The target is an AraC effector-binding domain-containing protein from Bacteroidota.

Target sequence: MYTSIEIKELPQTNWAFITHIGVEGLEKSYGKLLQWAIPKGLVNDNLKLGRIYHDSFKFTEPDKVRMSVCLMLSEPVATQGEIGLVSIPNGKHIVGRYEIAPHDFGKSWQSLFIWMNEKGYKKADQNPFEIMHNDFNEHPEKKCIVDFCIPIL

Starting minibinder sequence: SAWYDGFSPKVQKVIRELFDEIEESTRGKSTKVQLLAKFGLKLEIQVLSMFDEEVQVRILRRAIRKLRRERRRQ

All structures and effects on binding described here were computed, not measured.

## Design 1: K42V

K42V was predicted to stabilize binding and became the working design. In the binder's second helix, lysine had touched target F136 and hydrogen-bonded to N137. Valine gave up that bond, kept F136 and added target P102. A compact nonpolar side chain probably suited these two rings better than a long, charged one.

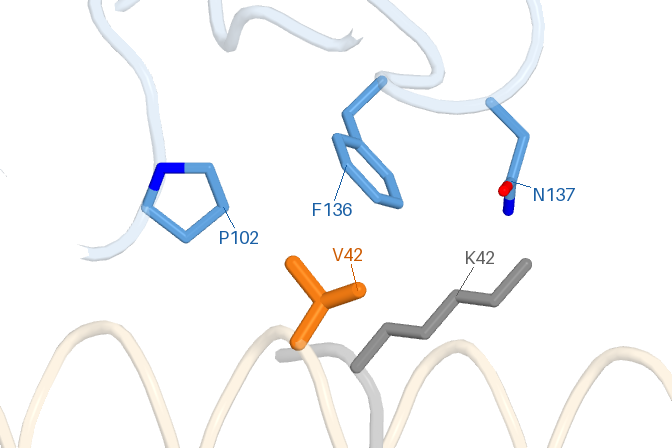
K42V beside target P102, F136 and N137, with the old side chain gray, the new one orange and target residues blue. Here and below, any dashes link polar atoms that lie close in one sampled model; some don't hold up in repeat predictions, and the text doesn't count them.

## Design 2: V42K, E44I, F51L

Following V42K, E44I and F51L, predicted binding was reduced, and the mutations were dropped. The restored lysine formed a salt bridge with target D135 but lost P102, while L51, in the loop after helix 2, no longer reached target V23. These losses may have outweighed any benefit from I44 removing a negative charge near target E27.

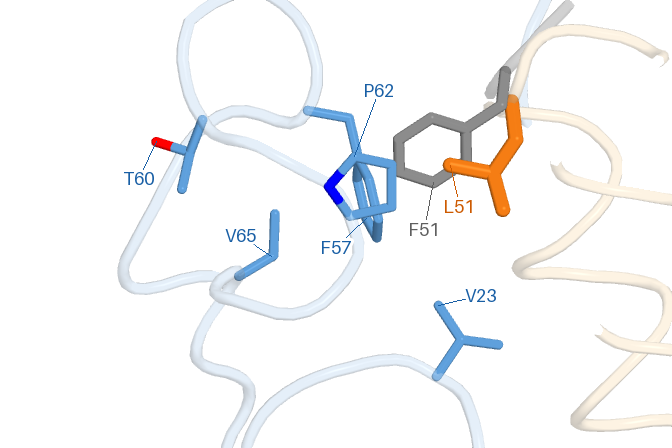
F51L with target V23, F57 and P62.

## Design 3: A63H

Carrying A63H, the binder was essentially unchanged in predicted binding, so alanine stayed. Both side chains only grazed target E24, suggesting that this helix 3 position was peripheral.

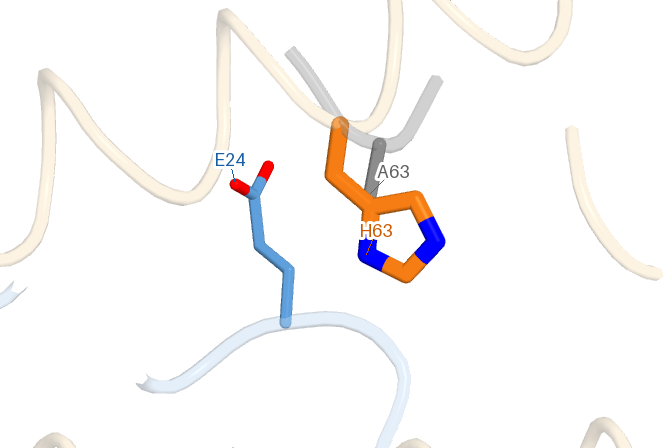
A63H near target E24.

## Design 4: I45Y, V47F, M50V

Predicted affinity after I45Y, V47F and M50V was far lower, and the design was set aside. It could not be placed reliably on the target, so its contacts were unknown. Previously, I45 had touched target P102, V47 had nestled among V23, F57 and M67, and M50 had reached Y53, F57 and G106. Crowding at 47 or lost reach at 50 was plausible, but neither was isolated.

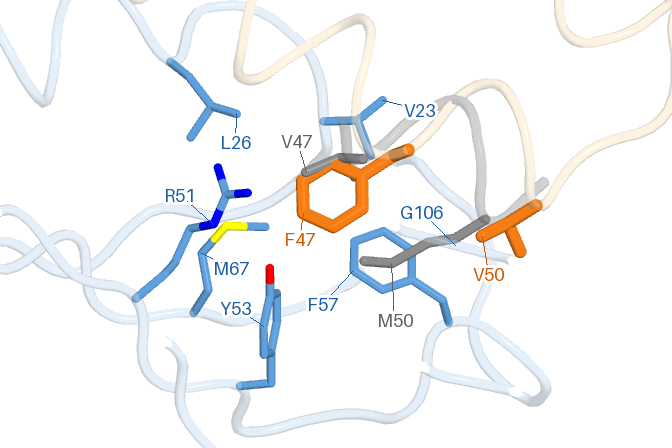
V47F and M50V with target V23, Y53, F57, M67 and G106.

## Design 5: G6D, S49E, M50I

G6D, S49E and M50I were predicted to be strongly destabilizing and were discarded. Again, no dependable binding arrangement emerged. G6 had only skimmed target H103, but S49 had hydrogen-bonded to the backbone of target G106, where a larger, charged glutamate might not fit. As in design 4, a shorter, branched residue had also replaced the flexible M50.

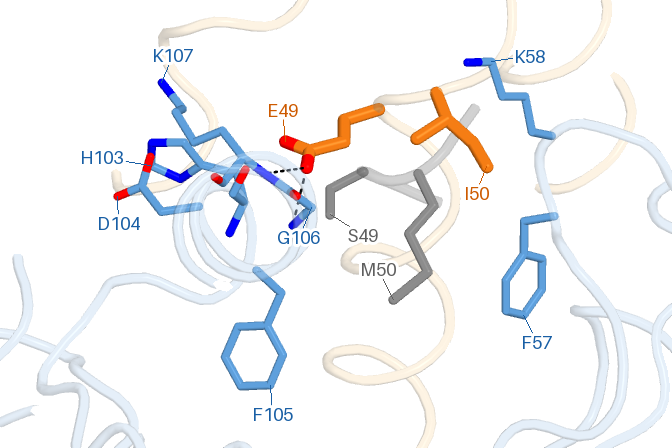
S49E and M50I with target F57, H103 and G106.

## Design 6: W3Q, Q46I, I59Y

Following W3Q, Q46I and I59Y, modelled binding weakened, and the working design stood. In the N-terminal loop, Q3 lost tryptophan's contact with target F136. I46 remained against target P102 and F105 but could not hydrogen-bond to R51 as glutamine had. Y59 broadened its contacts and hydrogen-bonded to target D63, apparently without compensating.

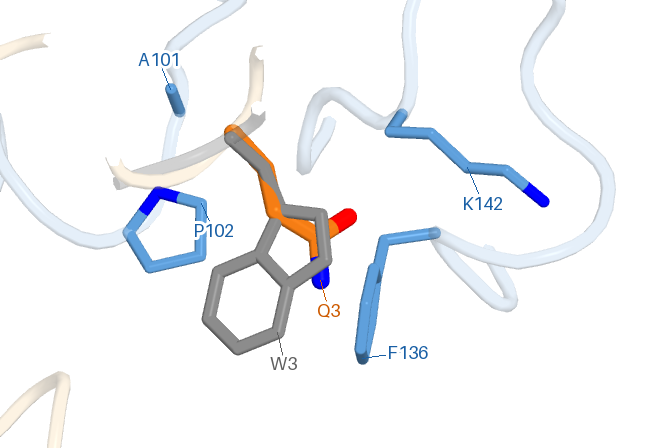
W3Q with target P102, F136 and K142.

## Design 7: V42I, Q46L, K66M

Carrying V42I, Q46L and K66M, the binder was severely impaired in predicted binding, and none was kept. I42 lost target P102, and M66 remained marginal. L46 added target C144 but gave up the hydrogen bond to R51. Both nonpolar replacements for Q46 thus appeared in weaker designs, suggesting that the target arginine needed a polar partner.

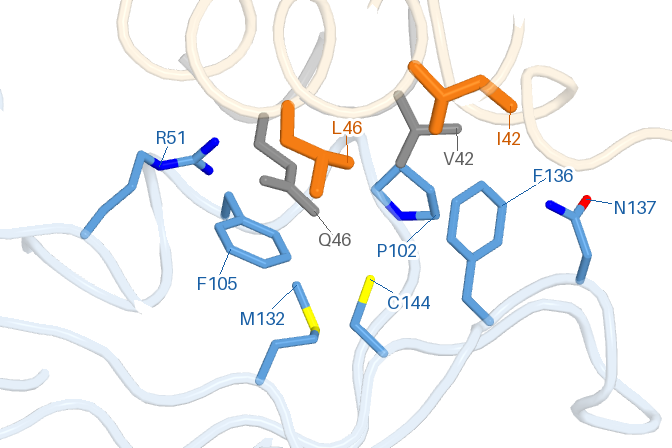
Q46L and V42I with target R51, P102, F105, F136 and C144.

## Design 8: L36F, V55I, R62K

Expected affinity after L36F, V55I and R62K was lower, so they were left behind. Position 36 shifted from target G31 to L34, while I55 preserved the contact with target P62. K62 kept the salt bridge to target E24 but lost the one to D63. Arginine's broader charged group may have been better at spanning these acids.

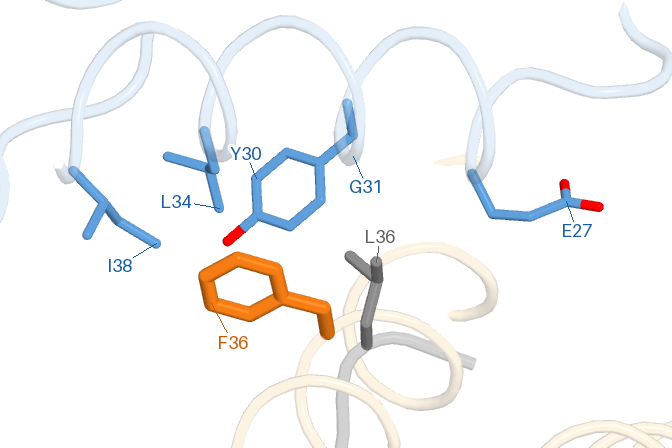
L36F with target G31 and L34.

## Design 9: I45V

I45V was predicted to be neutral and was not adopted. Valine touched target P102 just as isoleucine had, so the extra methyl group seemed dispensable.

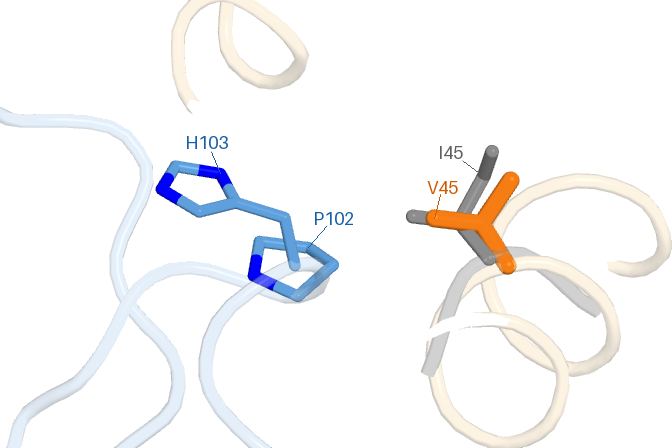
I45V beside target P102 and H103.

## Design 10: M50W

Following M50W, predicted binding was about the same, and methionine was retained. Tryptophan kept target F57 and G106, lost Y53, and reached K58, W109 and Q110. The site evidently had room for a large ring, although the wider contact brought no clear gain.

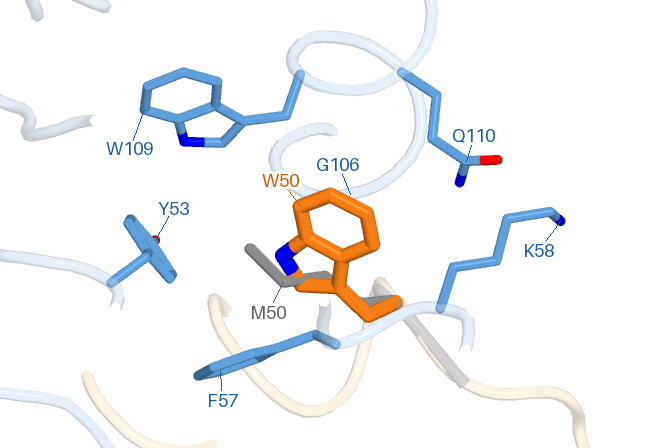
M50W with target Y53, F57, K58, G106, W109 and Q110.

## Design 11: I45F

Carrying I45F, the binder roughly matched the working design in predicted binding and did not replace it. Phenylalanine only brushed target P102. Together with I45V, this suggested that a snug fit at 45 mattered little.

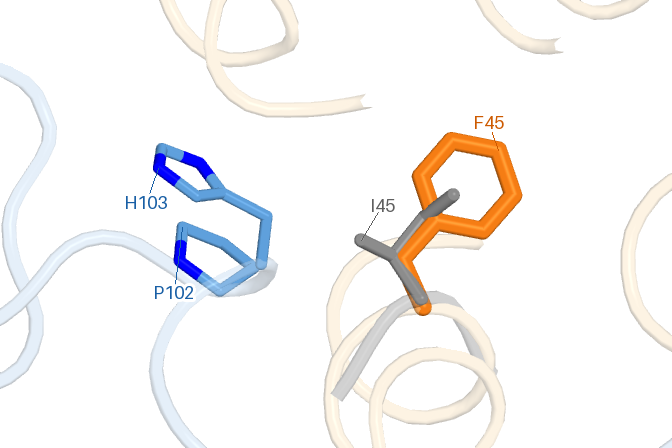
I45F near target P102 and H103.

## Design 12: Y4Q, L48F, R62N

Predicted affinity after Y4Q, L48F and R62N fell sharply, and the design was abandoned. Position 4 stayed at the fringe near target H103, and F48 made poorer contact with target V23 than leucine had. The short, neutral N62 lost the salt bridges to target E24 and D63, and binder I59 also lost E24. A loosened hold on these acidic residues was a plausible cause.

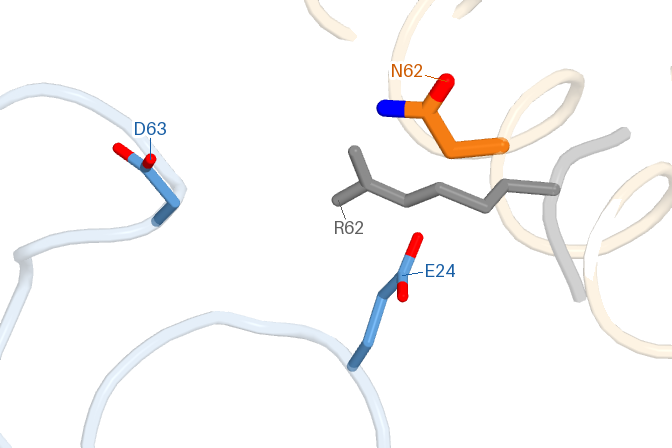
R62N with target E24 and D63.

## Design 13: E44Q, I45Y, K66L

E44Q, I45Y and K66L were predicted to be highly destabilizing and were not carried forward. Q44 removed the like-charge pairing with target E27, touched L26 and hydrogen-bonded to the V23 backbone. Y45 scarcely met target P102, and L66 had no lasting target contact. These changes did not readily explain so large a drop, though L66 did remove a positive charge near target E24.

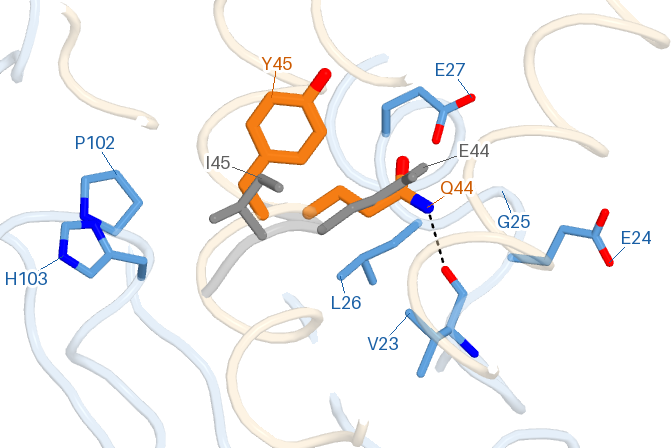
E44Q and I45Y with target V23, L26, E27 and P102.

## Design 14: F7L, F51Y, K66R

Following F7L, F51Y and K66R, predicted binding was enhanced, and this became the working design. L7 kept phenylalanine's contact with target H103. Y51 stayed against target F57 and P62, traded V23 for E61, and hydrogen-bonded to the T60 backbone, a bond its new hydroxyl could supply. R66 formed a salt bridge with target E24, which lysine had only approached. Either polar interaction could have contributed.

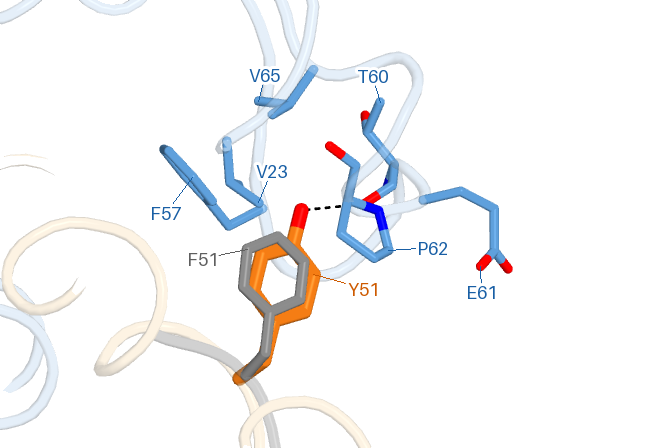
F51Y with target V23, F57, T60, E61 and P62.

## Design 15: L7F, G40L, E44A

Carrying L7F, G40L and E44A, the binder improved in predicted binding and became the working design. The restored F7 still touched target H103. Where glycine had offered almost nothing, L40 lay against E27, Y30 and L34 on a target helix. A44 removed a negative charge close to target E24. Added packing and reduced repulsion were both plausible, and leucine and alanine also favor a helix more than glycine does.

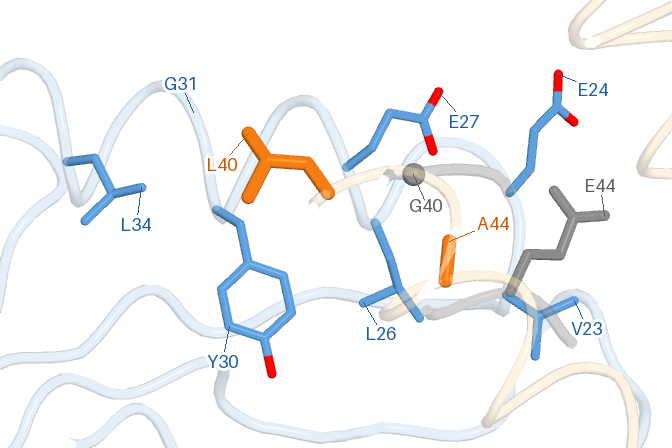
G40L and E44A with target E24, E27, Y30 and L34.

## Design 16: L40A, L41F, Y51L

Predicted affinity after L40A, L41F and Y51L was little changed, so the working design remained. A40 lost target Y30 and L34, while F41 touched target E27 as leucine had. L51 kept target V23, F57 and P62 but lost E61 and the T60 hydrogen bond. The contacts did not explain this tolerance, which cautioned against treating L40 or Y51 as essential.

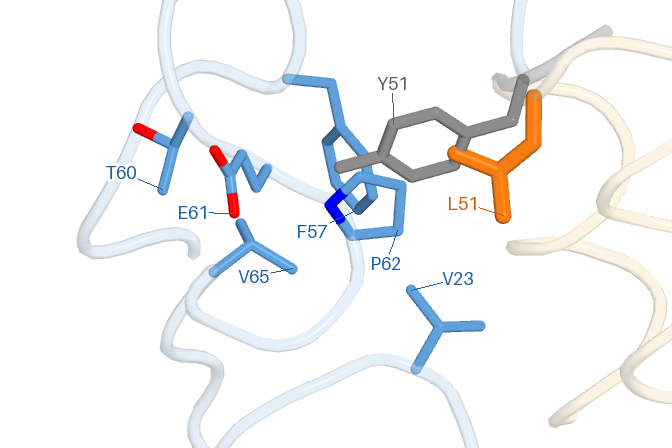
Y51L with target V23, F57, T60, E61 and P62.

## The final design

Design 15 was the best overall, with a confidently modelled interface and far better predicted binding than the start. It carried G40L, K42V, E44A, F51Y and K66R.

Final sequence: SAWYDGFSPKVQKVIRELFDEIEESTRGKSTKVQLLAKFLLVLAIQVLSMYDEEVQVRILRRAIRRLRRERRRQ

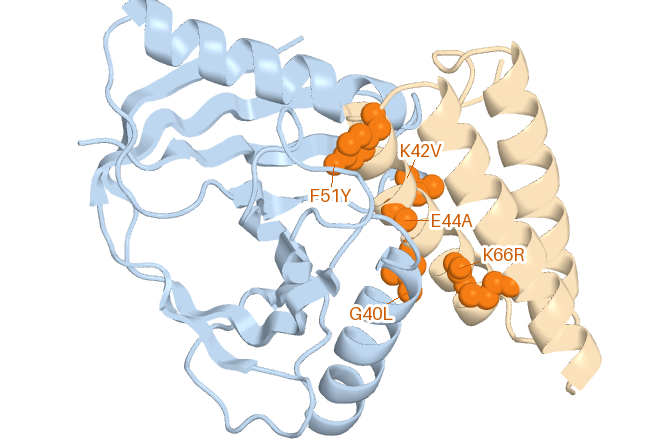
The final complex, with the target pale blue, the binder pale orange and side chains that differ from the start as orange spheres.

## What the target wants

The predictions favored a largely nonpolar face on binder helix 2. Valine at 42, against target P102 and F136, was the only improvement shown by a single mutation. V47 sat among target V23, L26, F57 and M67, and position 50 accepted methionine or tryptophan against F57 and G106. Within this face, the favored designs kept Q46 to hydrogen-bond with target R51 and a small S49 to meet the G106 backbone.

Around this core, they favored W3 against target F136, tyrosine or leucine at 51 against F57 and P62, and arginines at 62 and 66 facing the acidic E24 region. The best design also had leucine at 40 and alanine at 44, although alanine at 40 was tolerated and other uncharged residues at 44 appeared in weaker designs. Substitutions at 45 and 63, tested alone, made little difference.

The predictions argued against lysine at 42. More tentatively, since these mutations came in groups, they argued against a bulky ring at 47, glutamate at 49, valine or isoleucine at 50, nonpolar residues at 46 or 66, and replacing R62.